# Editing a nanobody against a Chloroflexota thioesterase

The starting design is a 118-residue nanobody set against a thioesterase from a Chloroflexota bacterium. Every structure and outcome here is a computed prediction, not a measurement.

Target sequence: MAKPLDPGMSVEETIETRPGMGVKHVGPVEMLSTPSMIGMMEGVCLKVLQQSLEGSITSVGYHVDVKHLAPHPVGKPVRVKSTFVNSDGRRYTFQVQAYSGEVKIGEGTHTRVAVDPSKFRQRPPGS

Starting nanobody: QVQLQESGGGLVQPGGSLRLSCIASGRTSGIIVYGWFRQVPGKERTFVSGILVENGKTYYVNSVKGRFTISRDRAKNTVYLQMNSLKPEDTAVYYCAAMDIIEERDYWGQGTQVTVSS

Computed backbone of the complex, before any changes:
């Protein structure tokens, strides 16, 4: 039986970065791209949320509001922190941060929606 | 609005194969799951298979596992259902469906008939 997430619960994960996760716009060193940083943040949120979901229920990304604050060289690890904020039982909101060593390189919020891929429904648009 | 158009149904002998296609058009940016359902006259539509847009994870009802494969071509906005080792009990109208997170609504195609008979 899955258990509910408690608001304020946080998880931190150290994630290695590898060639292909960055861009080389400004020099020879590949720097972590914004999409890759966001993907790592979403991945940590997915892992945290999946612990509380049962059966075939999973989650999909719904909203991302993230700032990319500083560069990070690809090849060095990134620390990603996810803190559960709240849920209405279907939408789950997280605060996220990413760090290069002690430097915050990104922060914001991410919302995921729980979904059962085997159960479809019909509703009028906009109601 | 999302429109779904199925094709590929037909008559096939037991043990045969068919590949269903579903072309999605319109405002598909809010779609999070594509799926296949089937309906036998007089009964409700039942789940056959689904695929998540986000990560491509697939889901199947137990009776079709190992025989049916759902897949998606992102470039063509097309969802496929490869049906192998078909049995008479697979006879049904097959519907493509799409789950829209933004509109909180599911969309359905018109259906394509699959008949498995000798």
């Amino acid at each position: 039986m899955a258990k509910p997430l408690d608001p304020g619960m946080s998880v931190e994960e150290t994630i290695e970065t590898r060639p292909g996760m960055g861009v080389k716009h400004v020099g020879p060193v590949e720097m972590l791209s914004t999409p890759s940083m966001i993907g790592m943040m979403e991945g940590v949120c997915l892992k945290v949320l999946q612990q509380s979901l049962e059966g075939s229920i999973t989650s999909v990304g719904y909203h991302v509001d993230v700032k990319h604050l500083a560069p990070h060289p690809v090849g060095k690890p990134v620390r990603v922190k996810s803190t559960f904020v709240n849920s209405d039982g279907r939408r789950y909101t997280f605060q996220v941060q990413a760090y290069s060593g002690e430097v915050k390189i990104g922060e914001g919020t991410h919302t995921r929606v729980a979904v059962d891929p085997s159960k479809f429904r019909q509703r009028p648009p906009g109601s | 609005q999302v429109q779904l158009q199925e094709s590929g149904g037909g008559l096939v002998q037991p043990g045969g194969s068919l590949r269903l296609s579903c072309i999605a058009s319109g405002r598909t940016s809010g779609i999070i799951v594509y799926g296949w359902f089937r309906q036998v006259p007089g009964k409700e539509r039942t789940f056959v298979s689904g695929i998540l847009v986000e990560n491509g994870k697939t889901y199947y009802v137990n009776s079709v596992k190992g025989r049916f494969t759902i897949s998606r071509d992102r470039a063509k906005n097309t969802v496929y259902l490869q049906m192998n080792s078909l049995k008479p009990e697979d006879t049904a109208v097959y519907y493509c469906a799409a789950m829209d997170i933004i509109e909180e609504r599911d969309y359905w195609g018109q259906g394509t008939q699959v008949t498995v008979s000798s």

Numbering is sequential along each chain, with no antibody scheme. Residues belong to the nanobody unless labelled as the target's.

The nanobody gathers V33, F37, A97, M99, D106 and W108 around the target's loop residue F120. I32, E54 and I101 lie against the target's strands, while F47, L52 and Y59 meet the loop at target P117 and S118. Each mutant is made from the best design so far, the reference, and compared with it.

## 1. I101T + D106R

Q: In CDR3, I101 rests on target Y62 and V113, while D106 contacts target F120 and hydrogen-bonds to the backbone of target R121. What do threonine and arginine do here?

A: The mutant ranks far worse and has no reliable pose. Threonine offers less nonpolar surface, and arginine puts positive charge beside target R121; either could be responsible.

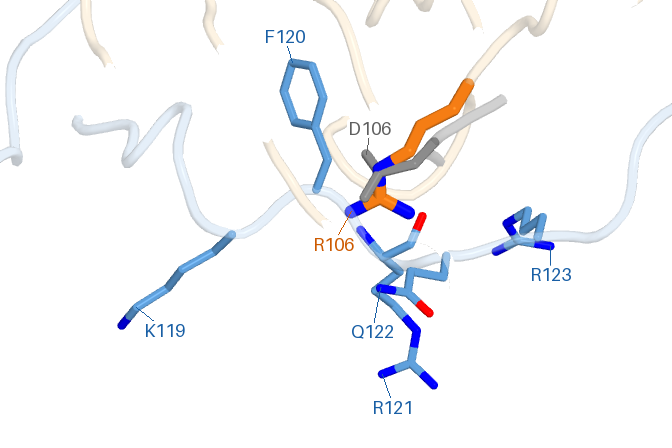
D106R near target F120 and R121, with the old side chain gray, the new one orange and target residues blue. Here and below, any dashes link polar atoms that lie close in one sampled model; some don't hold up in repeat predictions, and the text doesn't count them.

## 2. G56D + M99K

Q: G56 in CDR2 has no lasting target contact, and M99 lies against target F120. How does adding charge at both fare?

A: It is predicted to strengthen binding, and this becomes the reference. K99 keeps target F120, reaches target V115 and hydrogen-bonds to the backbone of target K119, while D56 stays unengaged. R45, E104 and W108 also gain hydrogen bonds to the loop. Lysine plausibly suits the site by combining a nonpolar stem with a donor tip.

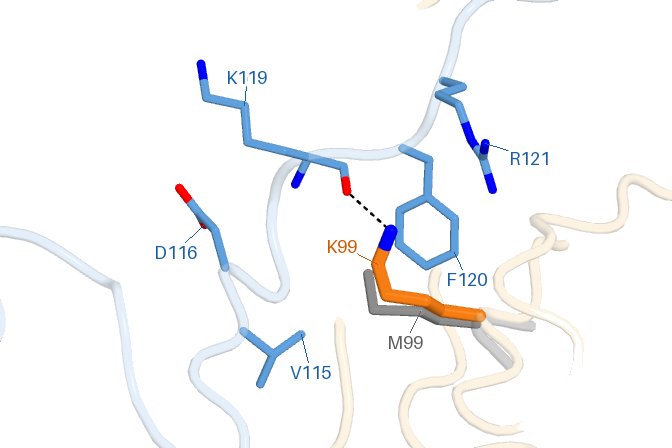
M99K beside target V115, K119 and F120.

## 3. G35H + K99Y

Q: G35 in CDR1 grazes target F120, and K99 links target V115, K119 and F120. What happens with rings at both positions?

A: Predicted binding is much weaker, and no dependable pose emerges. The rings may crowd the space that target F120 occupies.

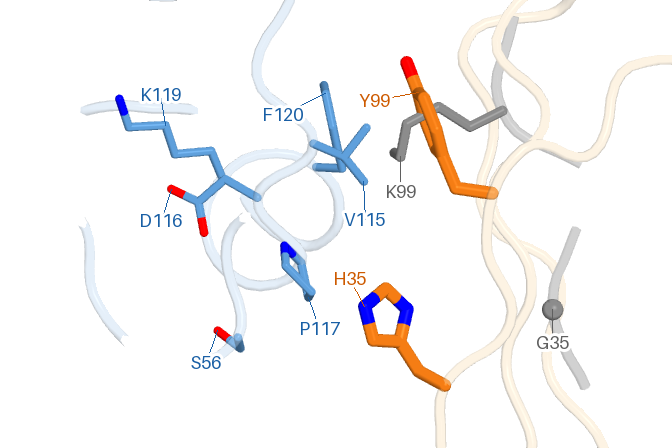
K99Y and G35H around target V115, K119 and F120.

## 4. A97S + D106K

Q: A97 touches target F120, as does D106, which now also forms a salt bridge with target R121. How do serine and lysine compare?

A: They rank far worse, leaving the placement uncertain. As in mutant 1, a positive residue at 106 may repel target R121, though a hydroxyl against the target's ring could also be costly.

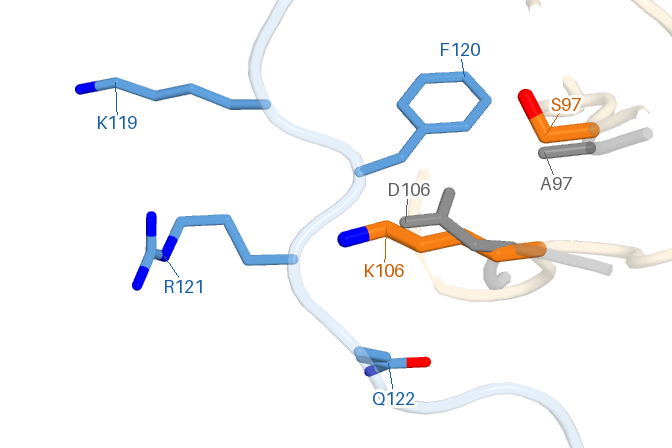
D106K and A97S near target F120 and R121.

## 5. E54D + A97I

Q: E54 in CDR2 contacts target V60, the backbone of target G61 and, through a salt bridge, target R112. A97 adjoins target F120. What follows from shortening one and enlarging the other?

A: The pair is predicted to weaken binding greatly, with no trustworthy pose. Aspartate may fall short of its partners, or isoleucine may overfill its space.

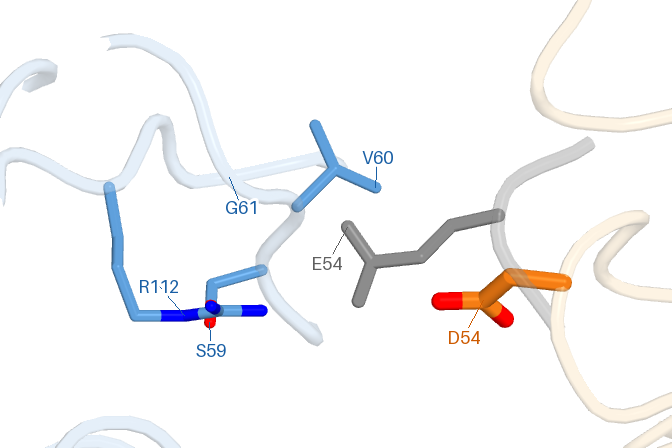
E54D beside target V60, G61 and R112.

## 6. Y59R + I101V

Q: Y59 leans on target P117, and I101 on target Y62 and V113. What do arginine and valine bring?

A: The ranking is far worse, and the complex cannot be placed with confidence. Losing a ring against proline and trimming a hydrophobic contact are both plausible causes.

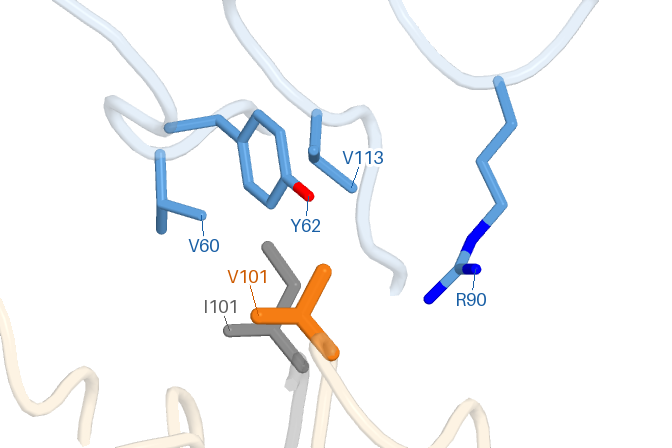
I101V near target Y62 and V113.

## 7. K57R + I102E

Q: Neither K57 in CDR2 nor I102 in CDR3 touches the target consistently. Does editing them matter?

A: The mutant is predicted to bind better and takes over as the reference. E102 packs against and hydrogen-bonds to target Y62 and forms a salt bridge with target R91; R57 has no firm contact in this model. The I101 backbone gains a hydrogen bond to target R90, although E54 and E104 lose salt bridges. An acid probably suits this arginine-rich edge.

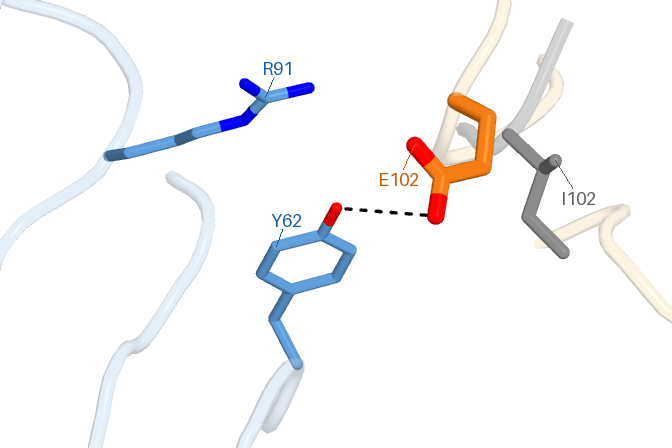
I102E beside target Y62 and R91.

## 8. V33S + N55R

Q: V33 in CDR1 now sits against target V115, P117 and F120, whereas N55 in CDR2 has no regular partner. What is the effect of serine and arginine?

A: This mutant ranks better and is the new reference. S33 only skims the loop, R55 hydrogen-bonds to the backbone of the target's helix residue G39, and L52 moves from target T58 onto V60 and V115. The smaller residue may let CDR2 settle while arginine extends its reach.

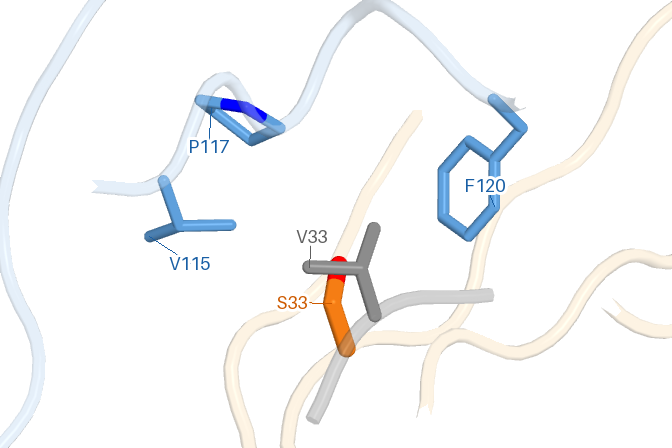
V33S near target V115, P117 and F120.

## 9. L52F + E103W

Q: L52 covers target V60, V115 and P117, and E103 brushes target R121. How do large aromatics fare?

A: They are predicted to weaken binding. F52 adds target T58 and W103 reaches target R90 and V113, but I32 loses target V115 and I101 loses its backbone hydrogen bond. The added bulk seems to displace useful neighbours.

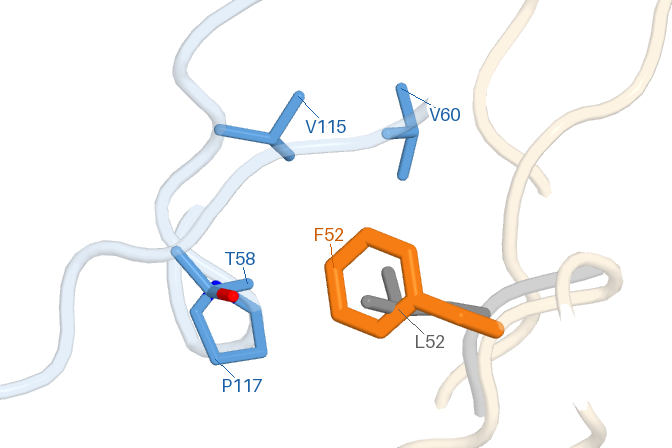
L52F among target T58, V60, V115 and P117.

## 10. E54R + Y59W

Q: E54 holds target V60 and G61 and pairs with target R112 again, but lies near the like-charged target E42. Y59 meets target P117. What do a charge reversal and a wider ring do?

A: The mutant ranks worse. R54 retains target V60 and G61 but loses the salt bridge, and W59 adds target S56 and T58. R55 loses its hydrogen bond, and R57 gives up contacts it had acquired with target L46 and S59. Another arginine may unsettle an already positive CDR2.

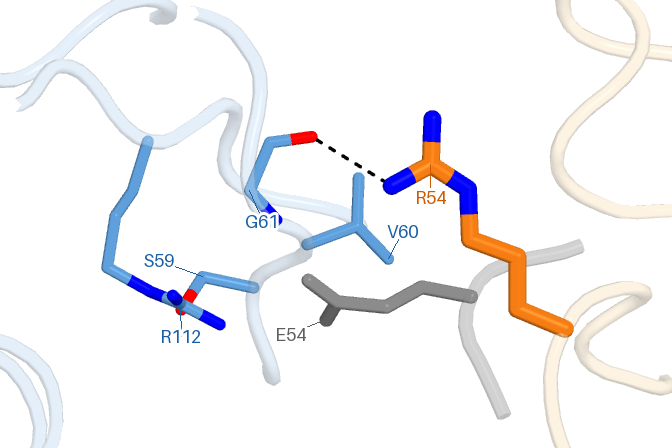
E54R beside target V60, G61 and R112.

## 11. I32F + Y59W

Q: I32 in CDR1 lies on target V60 and V115, and Y59 on target P117. What happens when both grow?

A: Predicted binding weakens. F32 keeps the same partners and W59 adds target T58, so the contacts do not explain the decline. Y59W is shared with mutant 10 but is never tested alone.

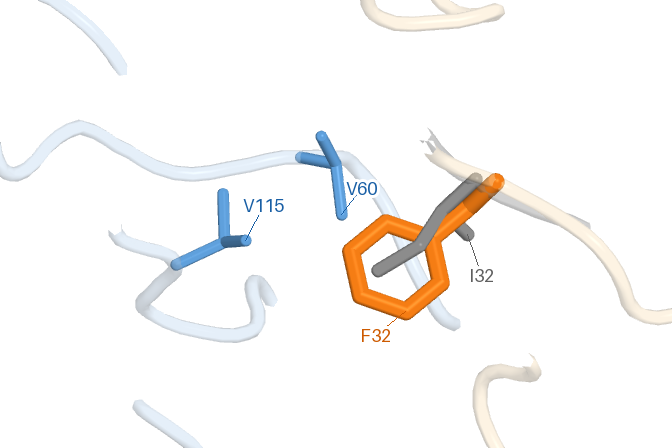
I32F against target V60 and V115.

## 12. Y34V + A98P

Q: Y34 in CDR1 and A98 in CDR3 make only glancing contact with target F120. What do valine and proline change?

A: The mutant is predicted to bind far worse. Neither new residue engages the target, I32 loses target V60, and L52 loses target V60 and V115. These positions probably support the shape of the binding loops.

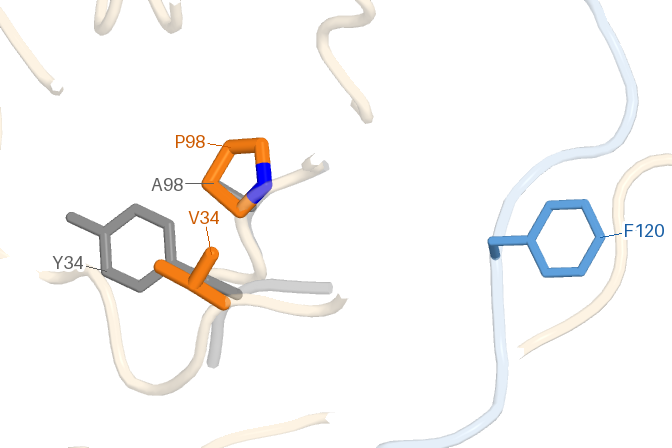
A98P and Y34V near target F120.

## 13. S33G + R105F

Q: S33 lightly touches target P117 and F120, and R105 in CDR3 skims target R121 and R123. How do glycine and phenylalanine fare?

A: The pair is predicted to strengthen binding and is carried forward as the reference. G33 remains marginal, while F105 lies along target R121 through P124 and D106 gains a backbone-to-backbone hydrogen bond with target R121. Some contacts go, including the E102 salt bridge. A neutral ring likely fits this positive stretch better than arginine.

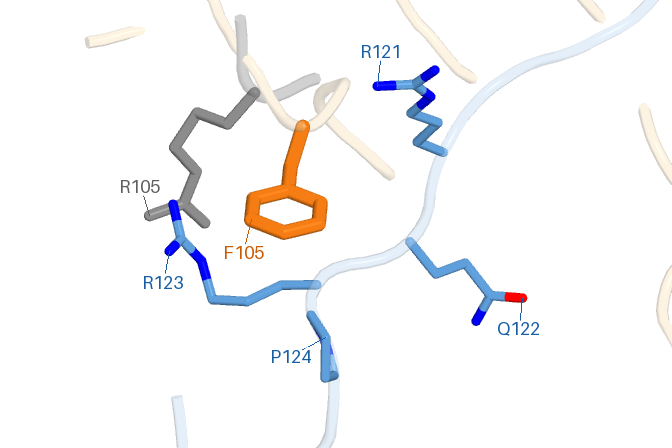
R105F along target R121, Q122, R123 and P124.

## 14. Y34H + R57F

Q: Y34 grazes target F120. R57 rests on target L46 and hydrogen-bonds to target T58 and the S59 backbone, despite nearby target R112. What do histidine and phenylalanine do?

A: They rank far worse. H34 remains peripheral, F57 loses contact, and L52 and R55 let go of target V60 and G39, respectively. Phenylalanine cannot supply arginine's hydrogen bonds, which may loosen CDR2.

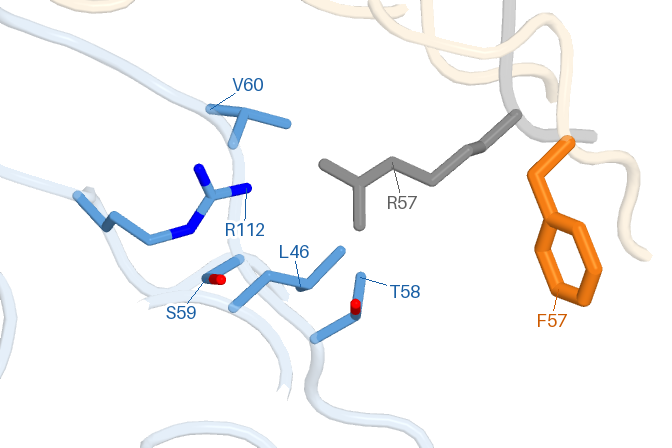
R57F near target L46, T58, S59 and R112.

## 15. G35E + R57V

Q: G35 just meets target F120, and R57 spans target L46, T58 and S59. What comes of glutamate and valine?

A: Binding is predicted to weaken sharply, and the pose is unresolved. Valine lacks arginine's reach and donors, while glutamate may force charge into a tight nonpolar space.

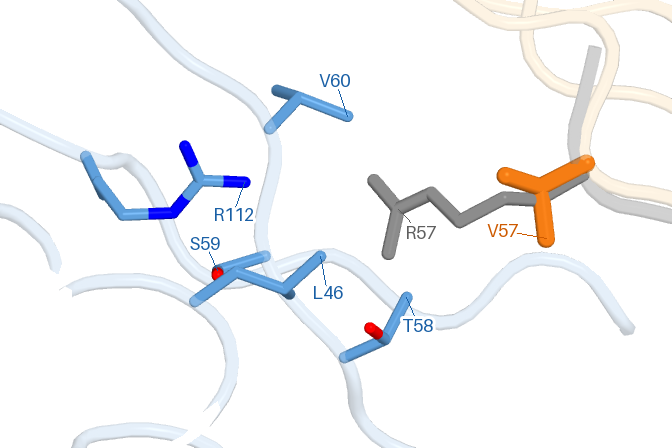
R57V near target L46, T58 and S59, with the mutant laid onto the reference's pose.

## 16. K99M + F105R

Q: K99 contacts target F120 and the K119 backbone, and F105 follows target R121 through P124. What does restoring the starting residues do?

A: The mutant ranks worse. M99 contacts target V115 and F120 without the hydrogen bond, and R105 hardly reaches target R121. D106 trades its backbone-to-backbone bond for a salt bridge. This fits the readings of mutants 2 and 13 without separating the two edits.

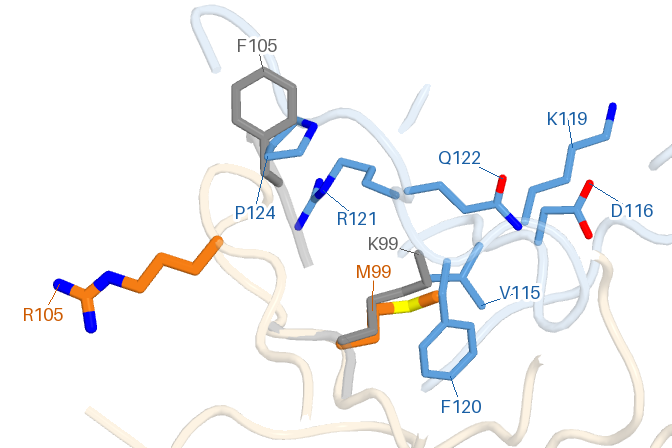
K99M and F105R along target K119, F120, R121 and P124.

## 17. A98F + F105N

Q: A98 is at the fringe of target F120, while F105 covers target R121 through P124. What if the ring moves to position 98?

A: The mutant is predicted to bind worse. F98 stays at the fringe, N105 disengages, and D106 loses its backbone-to-backbone bond. The ring seems useful where it can lie along the loop.

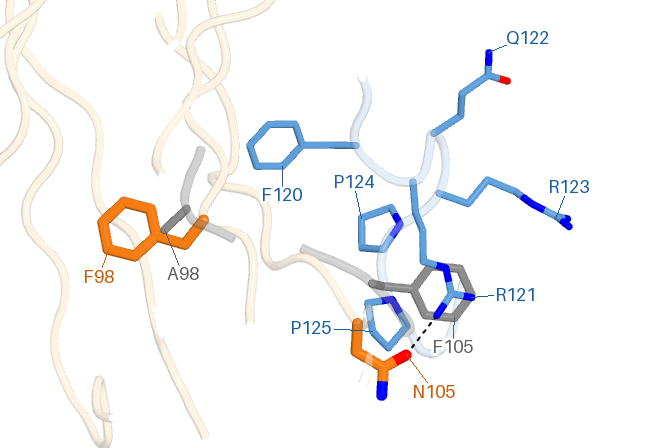
F105N and A98F near the target loop from F120 to P125.

## 18. G35L + E54Q

Q: G35 borders target F120, and E54 engages target V60, G61 and R112. How do leucine and glutamine fare?

A: The ranking is far worse, and the pose shifts. L35 presses on target P117 and F120, Q54 has no stable partner, and F47 and L52 lose contacts with the loop. Leucine may push the loop away, though the missing charge could contribute.

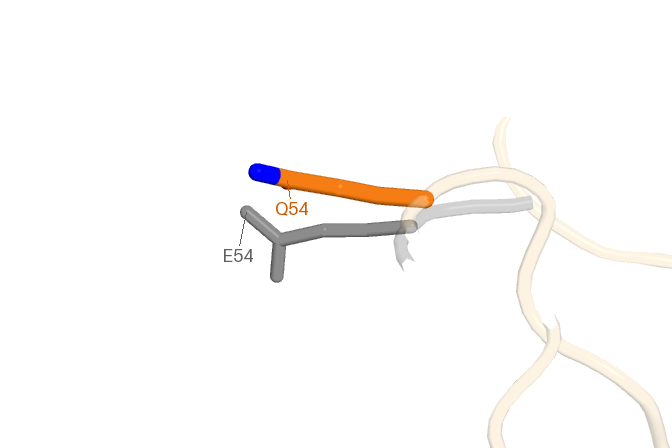
E54Q, with the reference laid onto the mutant's pose and no target residue near enough to draw.

## The final design

Mutant 13 is the overall best, ranking far better than the start with a confidently predicted interface. It carries V33G + N55R + G56D + K57R + M99K + I102E + R105F.

Final nanobody: QVQLQESGGGLVQPGGSLRLSCIASGRTSGIIGYGWFRQVPGKERTFVSGILVERDRTYYVNSVKGRFTISRDRAKNTVYLQMNSLKPEDTAVYYCAAKDIEEEFDYWGQGTQVTVSS

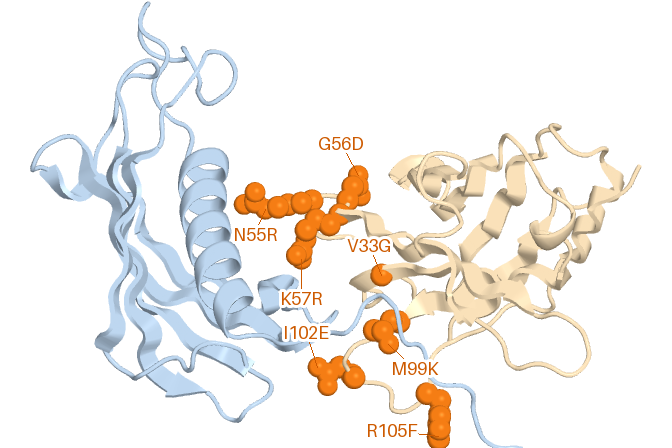
The final complex, with the target pale blue, the nanobody pale orange and side chains that differ from the start as orange spheres.

## What this target wants

Edits came in pairs, so preferences at single positions are inferences.

The predictions favor a snug pocket for target F120, lined by F37, A97, K99, D106 and W108, with glycine at 35 and a small residue at 33. Along the same loop, they favor lysine at 99 and aspartate at 106 for backbone hydrogen bonds, a ring at 105, and Y59, F47 and R45 against target P117, S118 and Q122, respectively.

On the target's strands, they favor mid-sized aliphatic residues: I32 and L52 on target V60 and V115, and I101 on target Y62 and V113. CDR2 does best with glutamate at 54 facing target R112 and long hydrogen-bond donors at 55 and 57. D56 and E102 are retained, but neither has a steady contact in the final model.

The predictions disfavor positive charge at 106, added bulk at 35, larger rings at 32, 52 and 59, smaller residues at 101, and replacing Y34, E54, R57 or A97. Extra contacts tend not to pay when they disturb existing ones.